The target is a transcriptional repressor from Methanomassiliicoccales.

Target sequence: MNGKATRWTKQLKVIVDTIYESTNPMTADEVYHHAKEKLPNISLGTVYRNLNKLLAEGLISETNNNGVSLFFRHPFPNSTFECSRCHRLTSIPLDLNVLEMSRKIGMKIEKYSLHVVGTCKECESKCT

Starting binder: GFEFVDYEELSPEEKQEDMRKMAEYILRFFEENGLEDYKEEFERLLAEKGFSTEDFIALQKGELDTKTYKEFLDAVFEIFDYLKEQRKAAQQ

Here is the predicted structure of the unmutated complex.
Amino acid sequence: MNGKATRWTKQLKVIVDTIYESTNPMTADEVYHHAKEKLPNISLGTVYRNLNKLLAEGLISETNNNGVSLFFRHPFPNSTFECSRCHRLTSIPLDLNVLEMSRKIGMKIEKYSLHVVGTCKECESKCT
Amino acid sequence: GFEFVDYEELSPEEKQEDMRKMAEYILRFFEENGLEDYKEEFERLLAEKGFSTEDFIALQKGELDTKTYKEFLDAVFEIFDYLKEQRKAAQQ
């Protein structure tokens, strides 16, 4: 990286935040409707243009599920919580702010995963 | 380093590349969303919105002006949404 400041347009920030705050992959229609709540004048074409730009930069991923495109943050959270007592695994929305981290370290993050270990709500209840 | 700017702030060269990448995305979207059997209907609906395959060719070359580019993308993705609903109804 050569030290240039990275600028985020208002439209891109809304789209990125929508996808990154979601616990599930989103359709473009879902992204559009969430973005329109904050930016009433945003067009569908602008949403797709920004999605395509985010895909090209490797900041989101796309999958096709039965003819429906789904967009999700990259790296997609393989973040798991493991209970140390019952060993149940759950998917959780713990993640890095990949865009902020990429900017801070000056490197494009291609993949990460988080695995956290603790005591689940059920096991904590039993111990009380 | 990456940078996200409004389309209007892009250089002419950057606008052309953005348009070429969008043309590639549209073709992939069409295929990956199972719309191959609706190609003729897509072209008809595009014509009803005032566009043609000539506009898609211009998109591939990066030659649409800013206003036309935005209107064309809106038309294309509105039609895609409509056709996906038509496909679902036909499969029932």
């Amino acid at each position: 990286m050569n030290g240039k400041a990275t600028r985020w347009t208002k439209q891109l920030k809304v789209i990125v935040d929508t996808i990154y705050e979601s616990t599930n992959p989103m359709t473009a229609d879902e992204v559009y409707h969430h973005a329109k709540e904050k930016l009433p004048n945003i067009s569908l074409g602008t949403v797709y243009r920004n999605l395509n730009k985010l895909l090209a930069e490797g900041l989101i991923s796309e999958t096709n599920n039965n003819g429906v495109s789904l967009f999700f943050r990259h790296p997609f959270p393989n973040s798991t919580f493991e209970c140390s007592r019952c060993h149940r695994l759950t998917s959780i929305p713990l993640d890095l702010n990949v865009l902020e981290m990429s900017r801070k370290i000056g490197m494009k993050i291609e993949k990460y995963s988080l695995h956290v270990v603790g005591t689940c709500k059920e096991c904590e209840s039993k111990c009380t | 380093g990456f940078e996200f700017v409004d389309y209007e702030e892009l250089s002419p060269e950057e606008k052309q590349e953005d348009m070429r990448k969008m043309a590639e995305y549209i073709l992939r979207f069409f295929e990956e969303n199972g719309l191959e059997d609706y190609k003729e209907e897509f072209e008809r609906l595009l014509a009803e919105k005032g566009f043609s395959t000539e506009d898609f060719i211009a998109l591939q070359k990066g030659e649409l002006d800013t206003k036309t580019y935005k209107e064309f993308l809106d038309a294309v993705f509105e039609i895609f949404d409509y056709l996906k609903e038509q496909r679902k109804a036909a499969q029932q």

All structures and effects on binding described here come from computation, not measurement, and may be mistaken.

## Trial 1: F30→Y

What does F30→Y do in the binder's first helix, where F30 has no lasting contact with the target?

Computed binding goes up, and this design becomes the baseline. Y30 makes no lasting contact either, so the effect is probably indirect. Binder D81 gains a hydrogen bond to target Y48, while binder Y25 loses its packing against Y48 and binder F77 loses target L44.

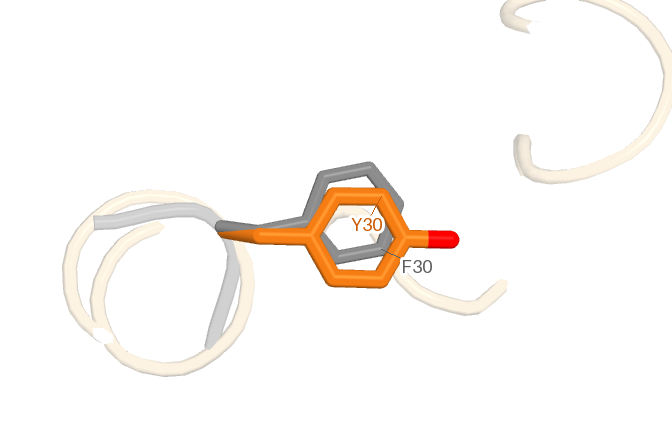
F30→Y, with no target residue near enough to draw; close-ups show the old side chain in gray, the new one in orange and target residues in blue. Only one of the repeated predictions is pictured each time, with dashes for its possible hydrogen bonds; the description keeps to bonds found in a majority of the models.

## Trial 2: Y69→E

Binder Y69, in the fourth helix, rests against target R49. What happens when Y69→E puts a negative charge there?

The variant is less likely to bind, by the model, and Y69 stays. E69 forms a salt bridge with R49, but binder L73 loses touch with that arginine. Although binder Y25 and F77 recover their lost contacts, an exposed charge pair may not make up for the packing around R49.

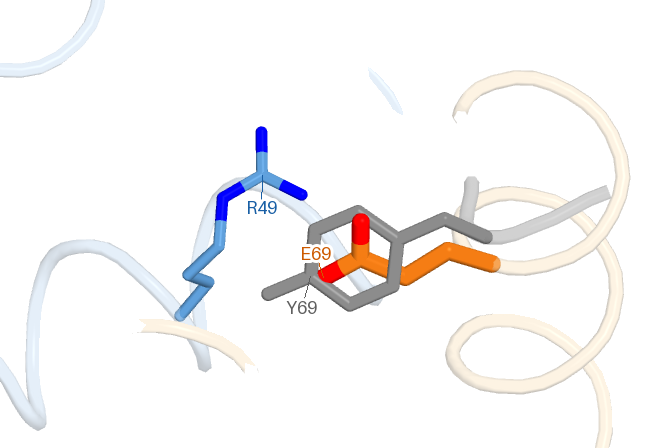
Y69→E beside target R49.

## Trial 3: F29→V

In the binder's first helix, F29 lies against target Y48. How does the smaller side chain of F29→V fare?

This change is predicted to diminish binding and is dropped. Valine seems too short to reach the target, and the binder settles differently. Its E3 loses backbone hydrogen bonds to target T6 and W8, while its F4 picks up target L12, K53 and E57.

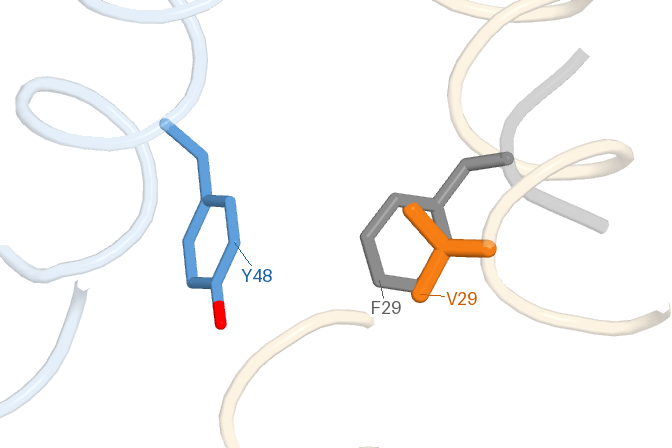
F29→V with target Y48.

## Trial 4: Y25→F

Binder Y25, also in the first helix, touches target N52. What comes of removing its hydroxyl with Y25→F?

The change is predicted to boost binding and joins F30→Y in the baseline. F25 contacts both Y48 and N52 of the target, perhaps because a ring without a polar tip fits more easily between them.

The binder also repositions. Its E3 again gives up the backbone bonds to target T6 and W8, but this time its F4 gains one to target T9, along with contacts to L12 and E57.

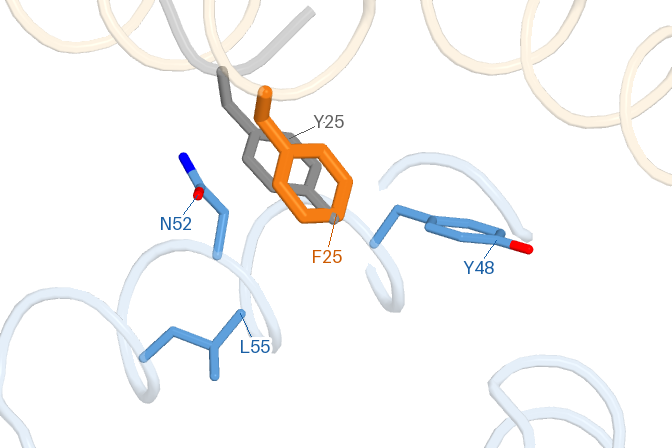
Y25→F among target Y48, N52 and L55.

## Trial 5: D6→Y

D6, in the binder's opening loop, sits against target T9. What is the effect of D6→Y?

Computed binding goes down sharply, so D6 is kept. The model cannot place the variant on the target with any certainty. A bulky ring may crowd the loop near T9, though there is no reliable structure to confirm it.

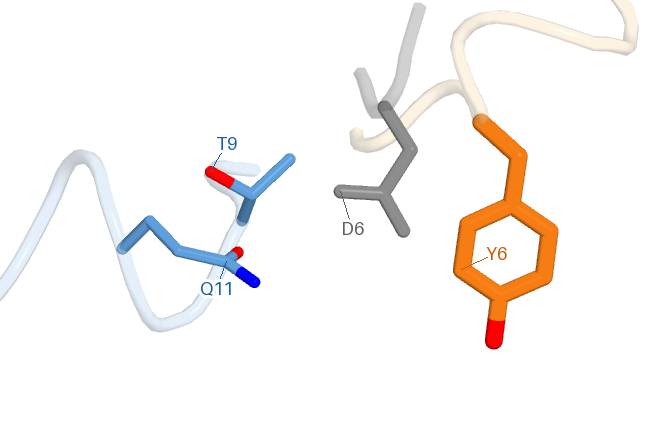
D6→Y overlaid on the baseline's pose, near target T9 and Q11.

## Trial 6: F77→D

From the fourth helix, binder F77 presses against target L44 and Y48. How does this patch respond to F77→D?

The change is predicted to be very harmful and is discarded. No dependable binding arrangement emerges. Aspartate would offer a short, charged group to a leucine and an aromatic ring, which probably need a nonpolar partner.

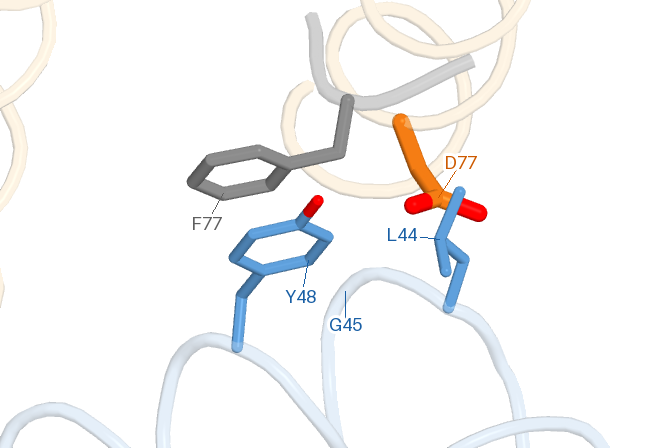
F77→D overlaid on the baseline's pose, with target L44, G45 and Y48.

## Trial 7: F2→W

Near the start of the binder's opening loop, F2 contacts target E57. What does the larger ring of F2→W bring?

It is predicted to be harmless but no real help, and the baseline keeps F2. W2 only grazes target T6. Losing the E57 contact at no clear cost suggests that this position contributes little.

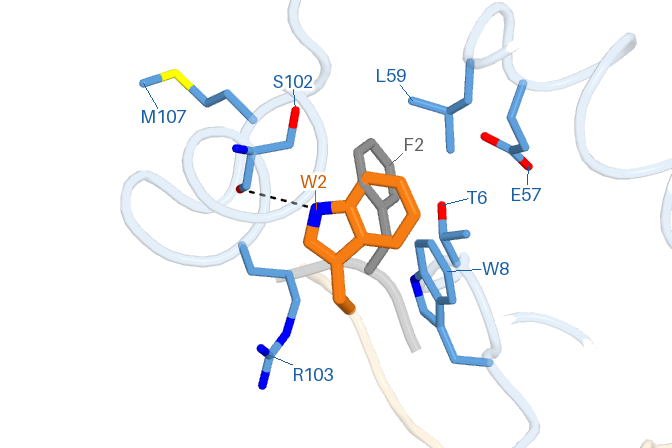
F2→W with surrounding target residues, including T6, W8, E57 and L59.

## Trial 8: F77→Y

What if binder F77, which lies against target L44 and Y48, keeps its ring and gains a hydroxyl through F77→Y?

The variant is far less likely to bind, by the model, and is set aside. Its placement on the target is uncertain. The hydroxyl may be hard to accommodate in a close-fitting, nonpolar site.

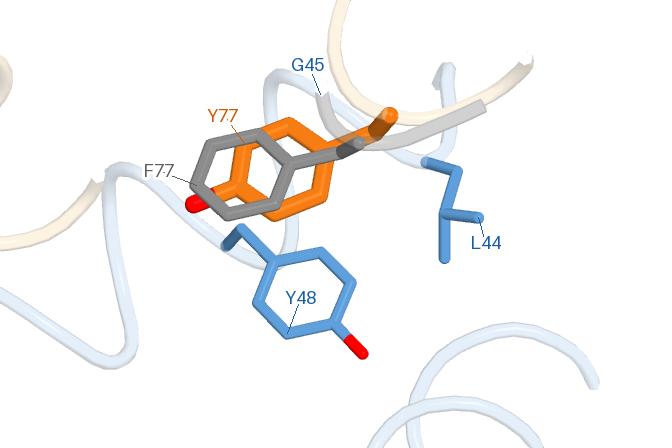
F77→Y beside target L44, G45 and Y48.

## Trial 9: E78→L

One position along the fourth helix, binder E78 just brushes target L44. How does E78→L, a nonpolar replacement, work out?

Computed binding goes down, and E78 remains. L78 does nestle against L44, and binder E3 gains contact with target R7, but binder E9 loses its salt bridge to R7. That distant loss might matter; the local contact does not explain the result.

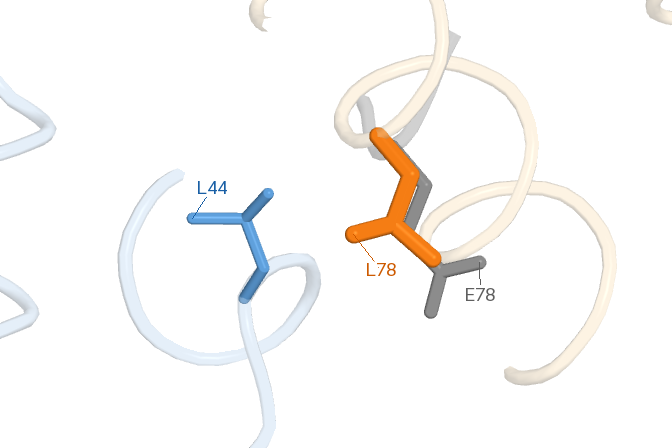
E78→L next to target L44.

## Trial 10: F25→H

Binder F25 touches target Y48 and N52. What follows from F25→H, which supplies a different kind of ring?

The change is predicted to diminish binding greatly, so F25 stays. The model finds no convincing way to seat this variant. Histidine is smaller and more polar, which fits the idea that the site prefers a nonpolar ring.

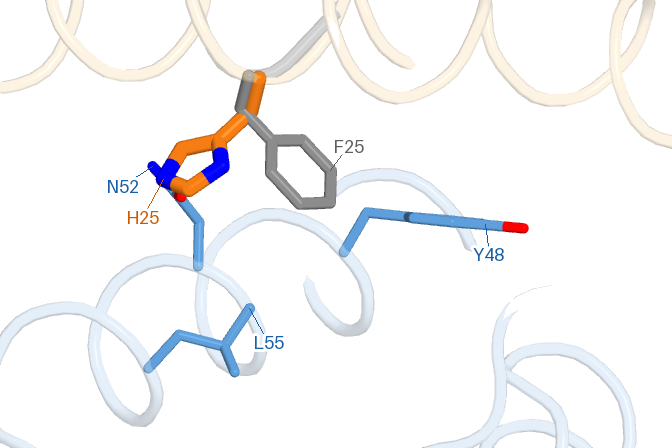
F25→H overlaid on the baseline's pose, among target Y48, N52 and L55.

## Trial 11: F29→Q

In the present baseline, binder F29 contacts target Y48, S69 and F71. What happens when F29→Q trades the ring for an amide?

This is predicted to be helpful, and Q29 enters the baseline alongside F25 and Y30. Glutamine hydrogen-bonds to E62 and S69 on the target's strands, and binder N33 gains contact with target G67, though binder F4 loses target L59. Unlike valine, glutamine has both the reach and the polar groups to engage these strands, which probably outweighs the lost aromatic packing.

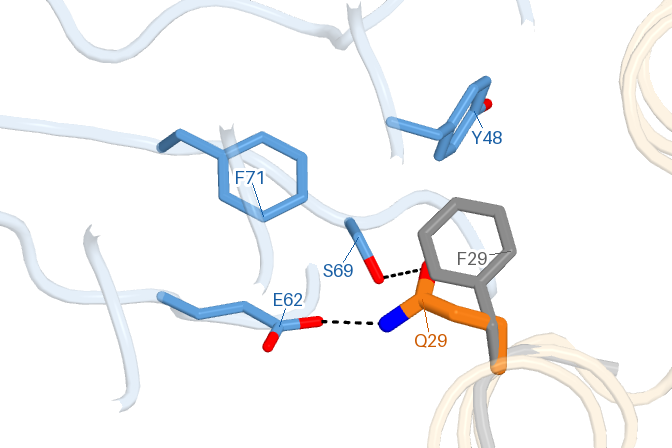
F29→Q with target Y48, E62, S69 and F71.

## Trial 12: Y7→R

Y7, in the binder's opening loop, leans on target R49. What does Y7→R do to this pairing?

Computed binding goes down steeply, and Y7 is retained. Binder R7 holds no lasting contact, possibly because it is repelled by R49. The binder moves, losing the packing of its M22 against target N52 and the hydrogen bonds from its Q29 and E32 to target S69 and N64, respectively.

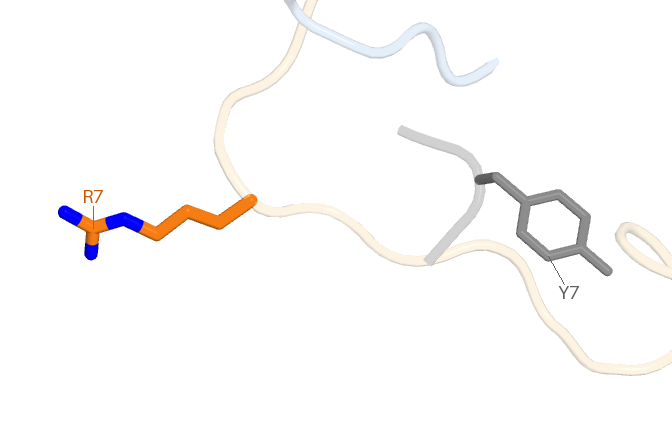
Y7→R, with the earlier binder overlaid on the new pose and no target residue near enough to draw.

## Trial 13: F25→M

With F25→M, a flexible nonpolar chain replaces the binder ring that meets target Y48 and N52. How does it compare?

By the model, this variant is much less likely to bind, so the baseline stands. M25 touches the same residues, but binder Q29, E32 and N33 lose their respective links to target E62, N64 and G67. A rigid ring may be needed to hold the first helix where those links can form.

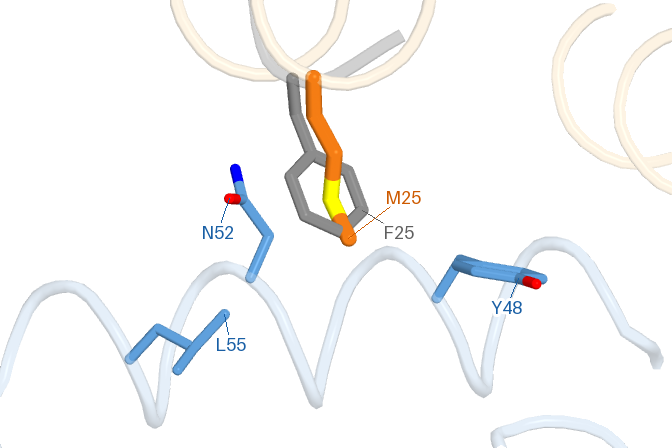
F25→M among target Y48, N52 and L55.

## Trial 14: D18→W

Binder D18, in the first helix, lies against target R49 and forms a salt bridge with it. What is the result of D18→W?

It is predicted to be severely harmful and is not carried forward. The model yields no trustworthy complex. Tryptophan cannot make the salt bridge and adds considerable bulk, and either could be responsible.

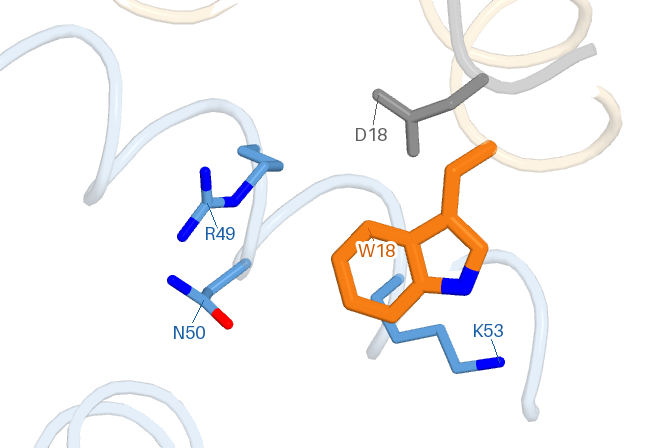
D18→W near target R49, N50 and K53.

## Trial 15: E3→R

E3, in the binder's opening loop, has no persistent target contact in this baseline. What does reversing its charge with E3→R do?

The reversal is predicted to diminish binding substantially, and E3 stays. Binder R3 only skims target T6. Binder D18 and R87 lose packing against target R49 and G67, respectively, despite new contacts from binder F4 and K84. Repulsion from this arginine- and lysine-rich part of the target is plausible, but the contacts do not establish it.

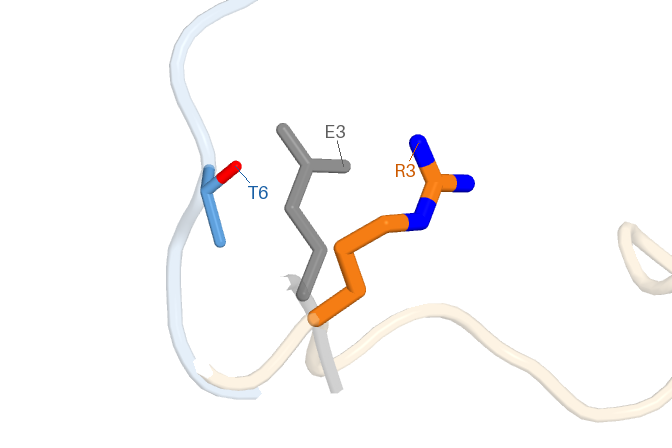
E3→R near target T6, with the earlier binder overlaid on the new pose.

## Trial 16: F77→Y

Binder F77 still meets target L44 and Y48. How does F77→Y behave now that the baseline carries Q29?

Computed binding again goes down a long way, and F77 is kept. This time the variant can be placed, with Y77 touching both residues. Binder M22 and F25 gain contacts, but binder Q29 loses its hydrogen bonds to target E62 and S69, and binder F2 leaves target E57. Making room for the hydroxyl may disturb the wider fit.

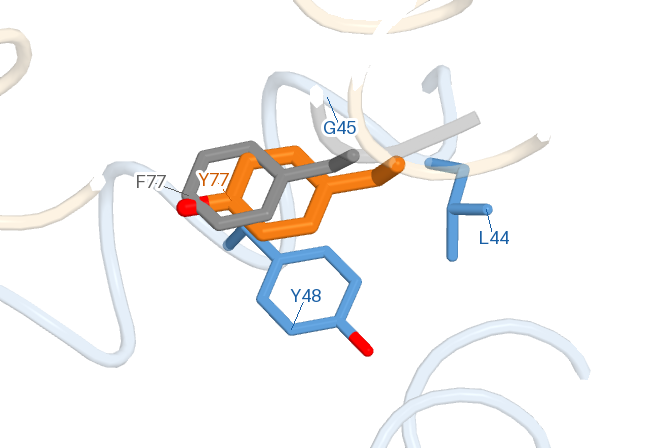
F77→Y in the Q29 background, beside target L44, G45 and Y48.

## Trial 17: R87→Y

Late in the fourth helix, binder R87 rests against target G67 and hydrogen-bonds to its backbone. What does R87→Y change?

The variant is far less likely to bind, by the model, and R87 stays. Y87 makes no lasting contact with the target. Arginine's long, flexible chain probably reaches this loop in a way that a stiff ring cannot.

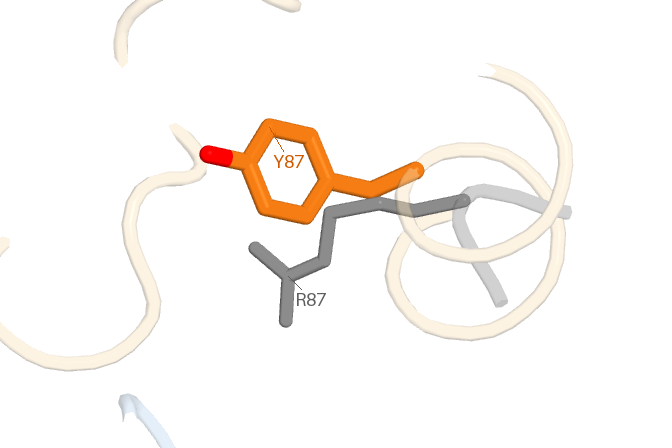
R87→Y, with the earlier binder overlaid on the new pose and no target residue near enough to draw.

## What the target wants

The best design comes from trial 11 and carries Y25→F/F29→Q/F30→Y. Its computed binding is far above that of the starting binder.

Final binder: GFEFVDYEELSPEEKQEDMRKMAEFILRQYEENGLEDYKEEFERLLAEKGFSTEDFIALQKGELDTKTYKEFLDAVFEIFDYLKEQRKAAQQ

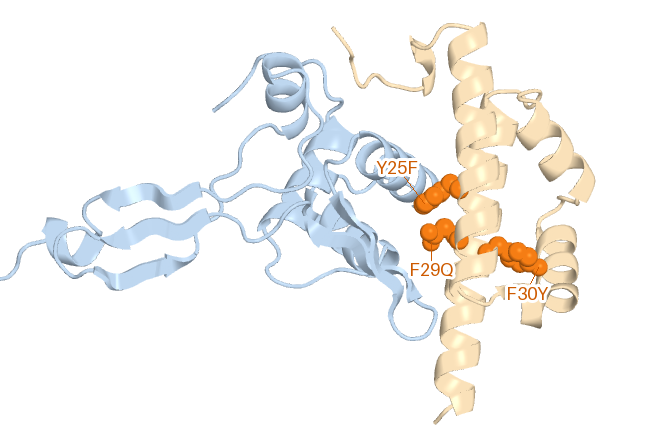
The final complex, with the target in pale blue, the binder in pale orange and the side chains that differ from the start as orange spheres.

The predictions favor nonpolar rings around the target helix bearing L44, Y48 and N52. Phenylalanine is preferred at binder positions 25 and 77, on evidence from several alternatives at each. Target R49 is best served, among the residues tried, by the binder's aromatic Y7 and Y69 and acidic D18.

Toward the target's strands and the loop between them, the predictions favor long polar side chains: binder Q29 for target E62 and S69, and binder R87 for the backbone of target G67. Binder N33 and D74 add hydrogen bonds, though neither is varied here. Tyrosine is favored at binder position 30, apparently indirectly, while position 2 accepts either aromatic residue tried.

The predictions argue against polar groups at binder positions 25 and 77, a flexible chain at 25, a short one at 29, arginine at 3 or 7, and bulky rings at 6, 18 or 87. They also warn against judging a change by one new contact, since both the salt bridge from binder E69 and the packing from binder L78 come with lower computed binding.